# A nanobody against Methanococcus Cas5

The nanobody covers a surface of Cas5 made of several strands, a little helix and a loop, where hydrophobic side chains lie among lysines. The target is the type I-B CRISPR-associated protein Cas5 from Methanococcus. Every structure and outcome here is computed, and none comes from measurement.

Target sequence: MKSVVFSAKSEYGRFRKPYTTTSALTFLCIHPVAAKGLIGSLMGIDKSDLYEETKDLKIGIEVLGEINKDLQSVKLLSLKNGMFHFPSNIEFLRCPHYRFYVTWNENKLNELNDKLNVGEWEFTPYLGVSESIAKINHEGMSEVLKVNKADFVNTIIPTKNILPKINLNIKMYSDKIPVKNNSNREYIEYEKIVFAEKNPLYGEISSDDIYQVGGKNVYFF

Starting nanobody: QVQLQESGGGLVQPGGSLRLSCAASGRTSGIIQMSWFRQAPGKEREFVATAAWDRDDTFYADSVQGRFTVSRDNAKNTVYLQMNSLKPEDTAVYYCAIALENYDGELETYWGQGTQVTVSS

Predicted complex (target, then binder):
Amino acid sequence: MKSVVFSAKSEYGRFRKPYTTTSALTFLCIHPVAAKGLIGSLMGIDKSDLYEETKDLKIGIEVLGEINKDLQSVKLLSLKNGMFHFPSNIEFLRCPHYRFYVTWNENKLNELNDKLNVGEWEFTPYLGVSESIAKINHEGMSEVLKVNKADFVNTIIPTKNILPKINLNIKMYSDKIPVKNNSNREYIEYEKIVFAEKNPLYGEISSDDIYQVGGKNVYFF
Amino acid sequence: QVQLQESGGGLVQPGGSLRLSCAASGRTSGIIQMSWFRQAPGKEREFVATAAWDRDDTFYADSVQGRFTVSRDNAKNTVYLQMNSLKPEDTAVYYCAIALENYDGELETYWGQGTQVTVSS
């Protein structure tokens, strides 16, 4: 079993929280649903086909960048019966940077690897909503090996699958992120995840589904 | 903003037992886990045990597995460490620590003052 590994970074990213009203908040990192969307853009998969074509795609997400949230004010204009504007605050991530570990059916995985090698995309890639173009770097293809016991993980992982080891020198973050959508692009399943900033997360891992990919310990969503 | 108070330390003979307690007070919403660490004279602080706050998962250092049991009482914001079959090498100051999620999703760590456990040789 093999995994394709690539990284993506941009100047800004935003993974919109759907339940906010007056402020447009972001998830702390890219979530699996958005990561499948990014891969769909690289592969040229229309939004209408994305759910069905990515059903068997599994994703591991390593956070390579610092977590920096900015709040920006934007003006909204109405052109109906006149001009007026309302301030609106939009939360975004500055300099998001991720590594992705992808498993998929053999044909799709080989196609993704080939497109990453050539570096030509069918649709323009973004990290979240279309604010900044993502820079994609192909890292290669590696074997996926099941790990019997691990004391660290390089990717985000559900909080139910790890008791993190406290370390005063390393920032850790937790967020409740969407992990599954339906064919209407609605989020139907959320997971509380944890990760360490720019470091492996050490702790007691209670999942049988940790895999080694290129010397990294990966949890697949 | 969070205070941790350990208790239950003392002097015990080899093979004996002690039960440590750690109560959290102040801002305690958002606790993820509570943990025990220890520091012997001349050594670095080492992990002993942890308990998840929202489920029954626990984790132990190899050196205490099978002898120590961590448990919790969420209503009292308290974690316990039952230490059985104590050995002289268990002699240390025992510290309580919590990991607590803040409004921005960052996990903050708070430490107690420690309680001395001495196992006479």
């Amino acid at each position: 079993m093999k995994s394709v590994v690539f990284s993506a970074k941009s100047e800004y990213g935003r993974f919109r929280k759907p339940y906010t009203t007056t402020s447009a908040l972001t998830f702390l990192c890219i979530h699996p649903v958005a990561a499948k969307g990014l891969i769909g853009s690289l592969m040229g998969i229309d939004k209408s086909d994305l759910y069905e074509e990515t059903k068997d795609l599994k994703i591991g997400i390593e956070v390579l960048g610092e977590i920096n949230k900015d709040l920006q004010s934007v003006k909204l204009l109405s052109l109906k019966n006149g001009m007026f504007h309302f301030p609106s605050n939009i939360e975004f991530l500055r300099c998001p940077h991720y590594r992705f570990y992808v498993t998929w059916n053999e044909n799709k995985l080989n196609e993704l690897n080939d497109k990453l090698n050539v570096g030509e995309w069918e649709f323009t890639p973004y990290l979240g909503v279309s604010e900044s173009i993502a820079k994609i770097n192909h890292e290669g293809m590696s074997e996926v090996l099941k790990v019997n016991k691990a004391d660290f993980v390089n990717t985000i992982i559900p909080t139910k699958n790890i008791l993190p080891k406290i370390n005063l020198n390393i920032k850790m973050y937790s967020d409740k992120i969407p992990v599954k959508n339906n064919s209407n692009r609605e989020y139907i399943e959320y997971e509380k995840i944890v990760f360490a900033e720019k470091n492996p997360l050490y702790g007691e891992i209670s999942s049988d589904d940790i895999y080694q990919v290129g010397g990294k310990n990966v949890y697949f969503f | 903003q969070v205070q941790l108070q350990e208790s239950g330390g003392g002097l015990v003979q080899p093979g004996g037992s002690l039960r440590l307690s750690c109560a959290a007070s102040g801002r305690t919403s958002g606790i993820i886990q509570m943990s025990w660490f220890r520091q012997a004279p001349g050594k670095e602080r080492e992990f002993v045990a942890t308990a998840a706050w929202d489920r029954d998962d626990t984790f132990y250092a190899d050196s205490v597995q099978g002898r120590f049991t961590v448990s919790r009482d969420n209503a009292k914001n308290t974690v316990y460490l039952q230490m059985n079959s104590l050995k002289p090498e268990d002699t240390a100051v025992y510290y309580c620590a919590i990991a607590l999620e803040n409004y921005d999703g960052e996990l903050e760590t708070y430490w107690g003052q420690g309680t001395q456990v001495t196992v006479s040789s």

Residues are numbered sequentially along each chain, without an antibody numbering scheme. All mutations are in the nanobody, and each round is compared with the parent sequence, the best design up to that point.

## CDR2 and the middle of CDR3

Q: In round 1, what does D104S in CDR3 do?

A: D104S is predicted to leave binding about the same, so the parent sequence stays. The aspartate only grazes target L28 and K69, and the serine still grazes L28. There seems to be little contact to lose in this design.

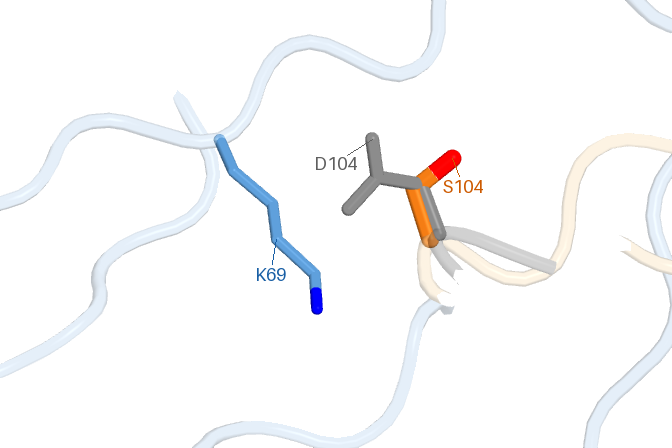
D104S beside target K69, with the old side chain in gray, the new one in orange and the target in blue. The close-ups each come from a single predicted structure, whose polar contacts are dashed; a bond that most other predictions lack is treated as absent in the text.

Q: Round 2 combines A52Y and F59R in CDR2 with G105W in CDR3. What follows?

A: The trio is predicted to impair binding severely and is discarded. In the parent sequence, A52 brushes target L163, F59 rests against target E204, and G105 forms a backbone-to-backbone hydrogen bond with target S174. The variant cannot be placed reliably, so its contacts are unknown. Tryptophan might disrupt the close backbone approach that glycine allows, but no single mutation can be blamed.

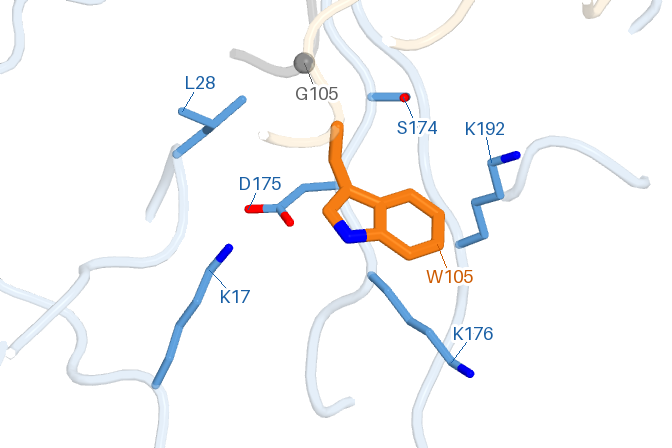
G105W among target residues including L28, S174, D175 and K192.

Q: How does round 3 fare, with T58K in CDR2 and G105H and E106D in CDR3?

A: Together they are predicted to impair binding greatly, and none is kept. Beforehand, T58 lightly touches target L163, G105 bonds to target S174, and E106 lies against target Y173. No dependable binding position emerges afterward. Losing G105 is common to this round and the previous one, which casts suspicion on that change without isolating it.

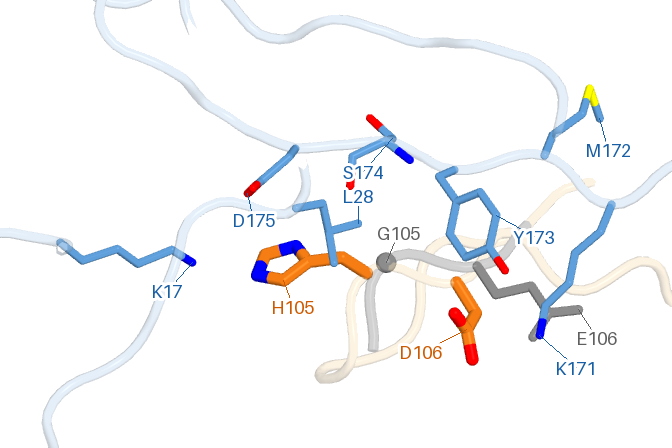
G105H and E106D with target residues including K171, M172, Y173 and S174.

Q: What is the effect of R55D, a charge reversal in CDR2, in round 4?

A: R55D alone is predicted to impair binding severely, so arginine stays. R55 hydrogen-bonds to the backbone of target T159 and I162 and lies along target K160. Aspartate is much shorter, and its side chain cannot donate hydrogen bonds to backbone carbonyls. That probably explains the loss, although the variant's position is uncertain.

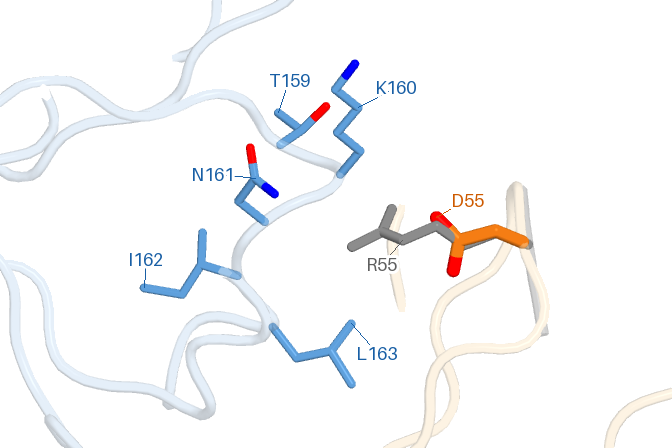
R55D laid onto the earlier design's pose, near target T159, K160 and I162.

## Facing the target from L163 to N167

Q: Round 5 places a larger side chain in CDR3 with A99Y. What happens?

A: Predicted binding hardly moves, and alanine is retained. A99 just reaches target I166, whereas tyrosine hydrogen-bonds to the backbone of target K165 and N167 and presses against K165, I166 and M172. The contacts do not explain why these additions bring no gain.

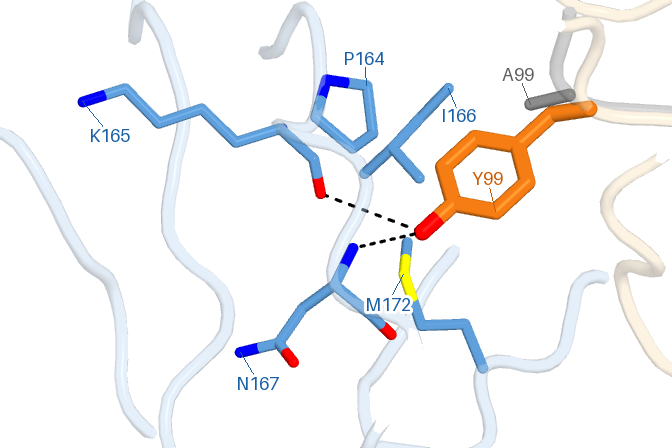
A99Y with target P164, K165, I166, N167 and M172.

Q: What comes of A52V in CDR2 in round 6?

A: This mutation is predicted to impair binding greatly and is dropped. Alanine makes only glancing contact with target L163, and the valine variant has no trustworthy placement. Since tyrosine here was also part of a large loss, the position may lack room for a bigger side chain.

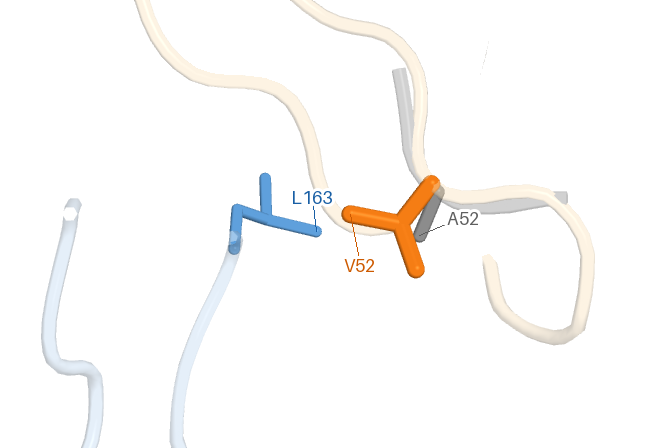
A52V superimposed on the earlier design's pose, next to target L163.

Q: In round 7, F59K puts a lysine in CDR2 near target E204. What is the result?

A: F59K is predicted to impair binding, and the parent sequence stands. Phenylalanine lies against E204. Lysine could in principle form a salt bridge there, but the modelled complex is too uncertain to show one. The site may prefer an uncharged side chain, perhaps because target K165 is also nearby.

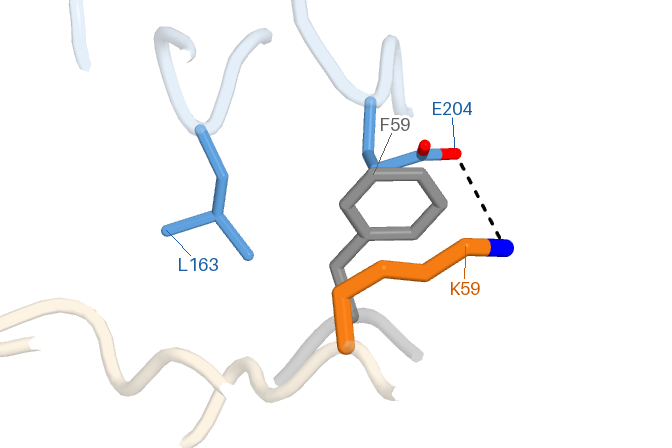
F59K with target L163 and E204.

## CDR1 and the flanks of CDR3

Q: Round 8 makes Y103R in CDR3. How does it compare?

A: Y103R is predicted to improve binding and joins the parent sequence. Neither tyrosine nor arginine holds a lasting contact with the target, so direct contacts do not account for the gain.

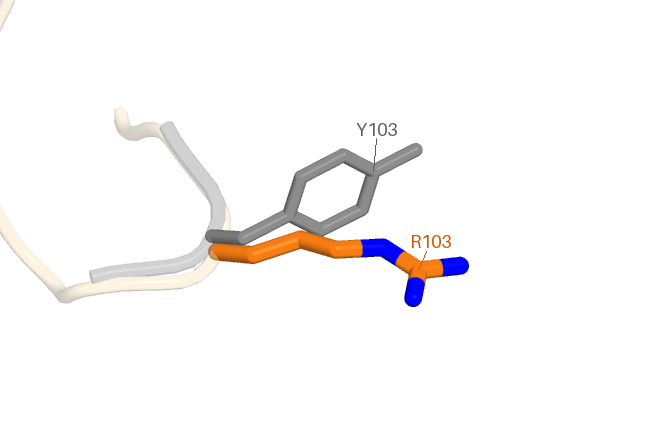
Y103R, with no target residue close enough to be drawn.

Q: What does I32F in CDR1 do in round 9?

A: It is predicted to improve binding greatly and is carried forward. Isoleucine has no consistent contact, while phenylalanine settles against target T159, P164 and V194. The ring appears to reach a largely nonpolar patch that isoleucine misses. Elsewhere, nanobody F47 gains contact with target K165 and nanobody F59 with target L163 and G203, while nanobody T109 loses target L168. This suggests a small shift across the interface.

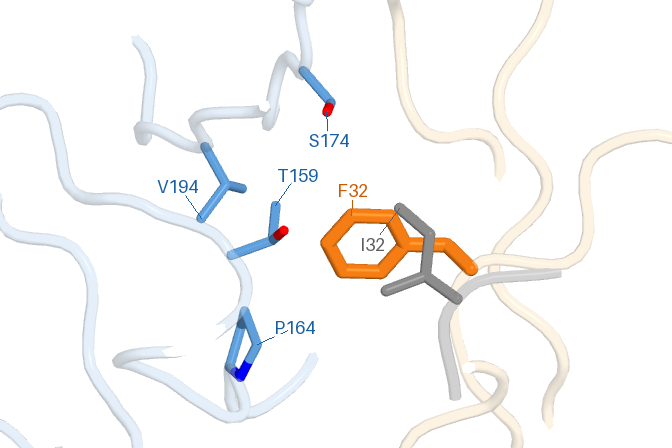
I32F with target T159, P164, S174 and V194.

Q: Round 10 introduces proline into CDR3 with T109P. What changes?

A: Binding is predicted to stay much the same, and T109 remains. Threonine touches target I166, and proline touches target L168 instead. Nanobody A99 and L107 also pick up target I166 and S174, respectively. Contacts seem to be redistributed without net benefit.

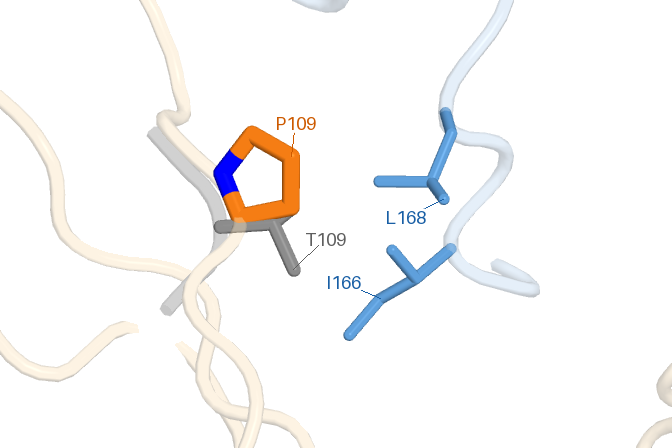
T109P beside target I166 and L168.

Q: How does F32M in CDR1 fare in round 11?

A: Methionine is predicted to impair binding, so F32 is kept. It retains target T159 and reaches S174 but gives up P164 and V194. With isoleucine also inferior, hydrophobic character alone seems insufficient here, and the broad, rigid ring probably fits better.

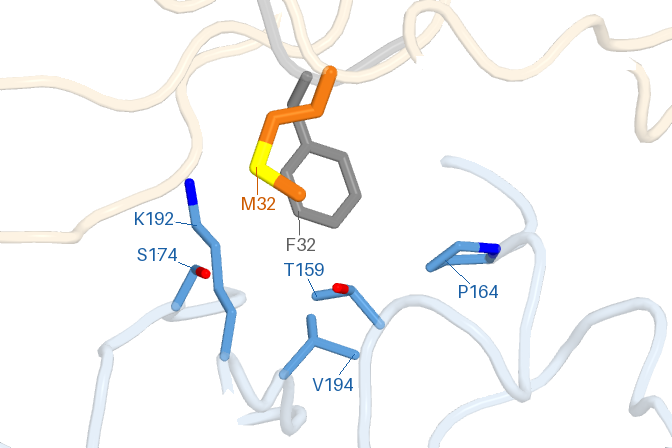
F32M among target T159, P164, S174, K192 and V194.

## Across the CDR contact surface

Q: Round 12 joins R55G in CDR2 with D104E and E106L in CDR3. What is the outcome?

A: The combination is predicted to impair binding and is set aside. Glycine loses the arginine's hydrogen bonds to target T159 and I162 and its contact with K160. In this parent sequence D104 forms a salt bridge with target K69, which glutamate preserves while lying near the like-charged target E91. Leucine at 106 keeps target Y173 and adds K171. Round 4 makes the loss of R55 a likely contributor, though it is not isolated here.

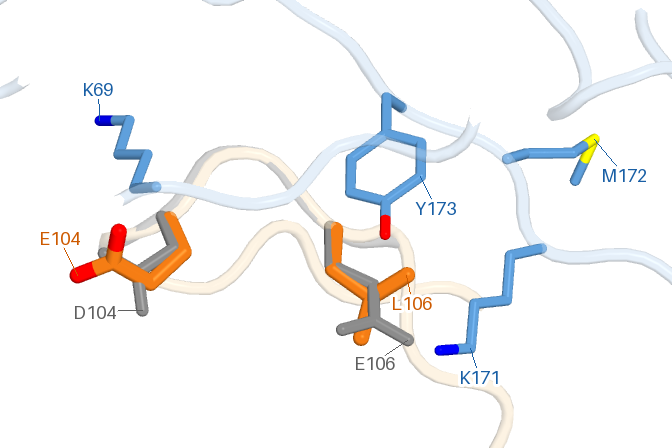
E106L and D104E with target K69, K171, M172 and Y173.

Q: What follows from F59T in CDR2 in round 13?

A: The prediction is essentially unchanged binding, and the mutation is not adopted. Phenylalanine now covers target L163, K165, G203 and E204, of which threonine keeps L163 and E204. Nanobody D57 replaces T50 against target L163, nanobody T109 regains target L168, and nanobody F47 loses target K165. An aromatic ring at 59 appears dispensable in this background.

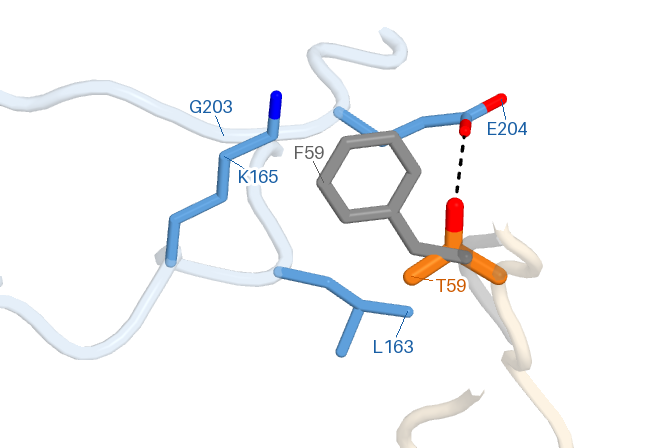
F59T with target L163, K165, G203 and E204.

Q: Round 14 mutates each CDR, with S35D, F59M and T109K. How does it turn out?

A: The set is predicted to improve binding, and all three enter the parent sequence. Serine at 35 only skims target I166, whereas aspartate sits against it and hydrogen-bonds to its backbone. Methionine at 59 keeps the ring's partners, target L163, K165, G203 and E204. Lysine at 109 extends beyond threonine's contact with target I166 to N167 and L168, and hydrogen-bonds to the backbone of I170.

Nanobody A97 and A99 also close in on target I166, while nanobody Q33 takes over from F32 in nestling against target P164. A fuller grip on the target loop plausibly explains the gain, but the credit cannot be divided among the mutations.

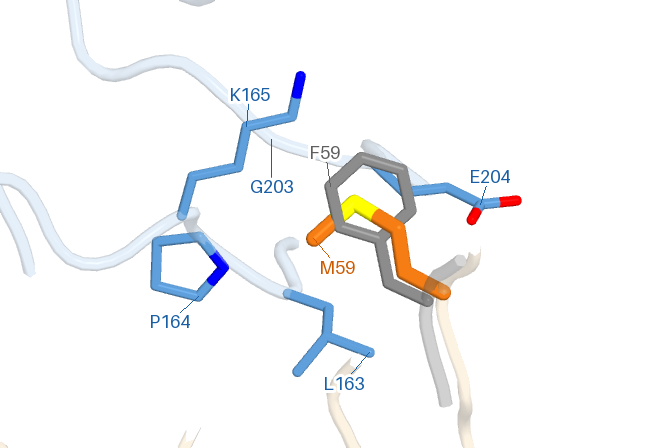
F59M with target L163, P164, K165, G203 and E204.

Q: What do R55Y in CDR2 and A99Y and E106K in CDR3 do in round 15?

A: These mutations are predicted to impair binding, leaving the parent sequence as it is. Tyrosine at 55 touches target T159 and K160 and hydrogen-bonds to T159, but lacks the arginine's backbone bonds. Tyrosine at 99 contacts target I166, as alanine does. Lysine at 106 keeps target Y173 but brings its positive charge against target K171.

Nanobody D35 loses its hold on target I166, as does F47 on target K165, although nanobody F32, E101 and D104 gain contact with target P164, S174 and K69, respectively. Lost backbone bonds and charge repulsion could both contribute.

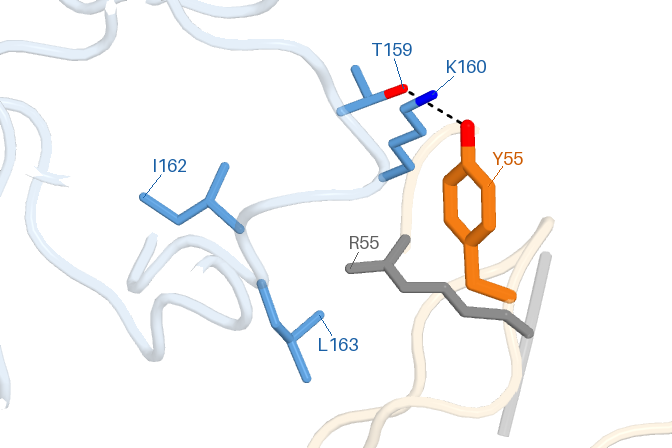
R55Y with target T159, K160, I162 and L163.

Q: In round 16, what is the effect of E106Y in CDR3?

A: No appreciable change in binding is predicted, so glutamate stays. Both side chains lie against target Y173, and tyrosine also reaches K171. The position does not seem to require a negative charge.

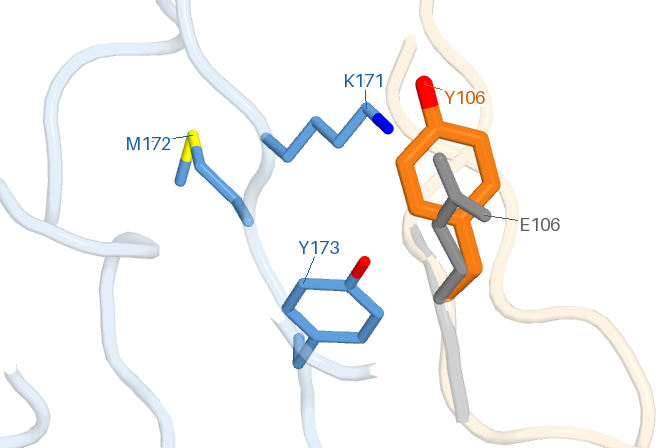
E106Y beside target K171, M172 and Y173.

## The whole interface

The best design comes from round 14 and carries I32F, S35D, F59M, Y103R and T109K. Together these are predicted to improve binding greatly over the start, and the interface is modelled with confidence.

Final nanobody: QVQLQESGGGLVQPGGSLRLSCAASGRTSGIFQMDWFRQAPGKEREFVATAAWDRDDTMYADSVQGRFTVSRDNAKNTVYLQMNSLKPEDTAVYYCAIALENRDGELEKYWGQGTQVTVSS

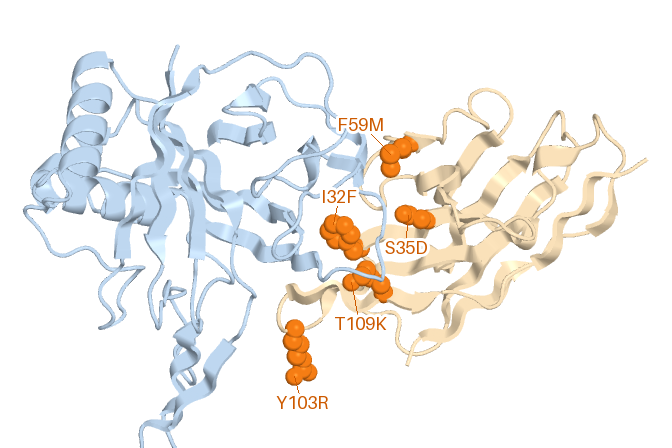
The final complex, with the target in pale blue, the nanobody in pale orange and the side chains that differ from the start as orange spheres.

The predictions favor a binder that hydrogen-bonds to this target's exposed backbone. Nanobody R55 bonds to target T159 and I162, Q33 to P164, and G105 and L107 use their own backbones to pair with S174 and M172. Aspartate at 35 and lysine at 109, favored as a set with methionine at 59, add bonds to target I166 and I170.

For nonpolar contact, the predictions favor phenylalanine at 32, against target T159 and V194, and an uncharged residue at 59, over target L163 and E204. Nanobody A97, A99 and W111 help cover target I166 and L168, while E101 and D104 form salt bridges with target K192 and K69. Arginine is preferred to tyrosine at 103 for reasons the contacts do not show.

The predictions argue against enlarging A52, replacing R55, or putting a positive charge at 59. Bulky residues at 105 also look risky, though they appear only in combinations. Extra contact from tyrosine at 99 or 106 brings no predicted benefit by itself.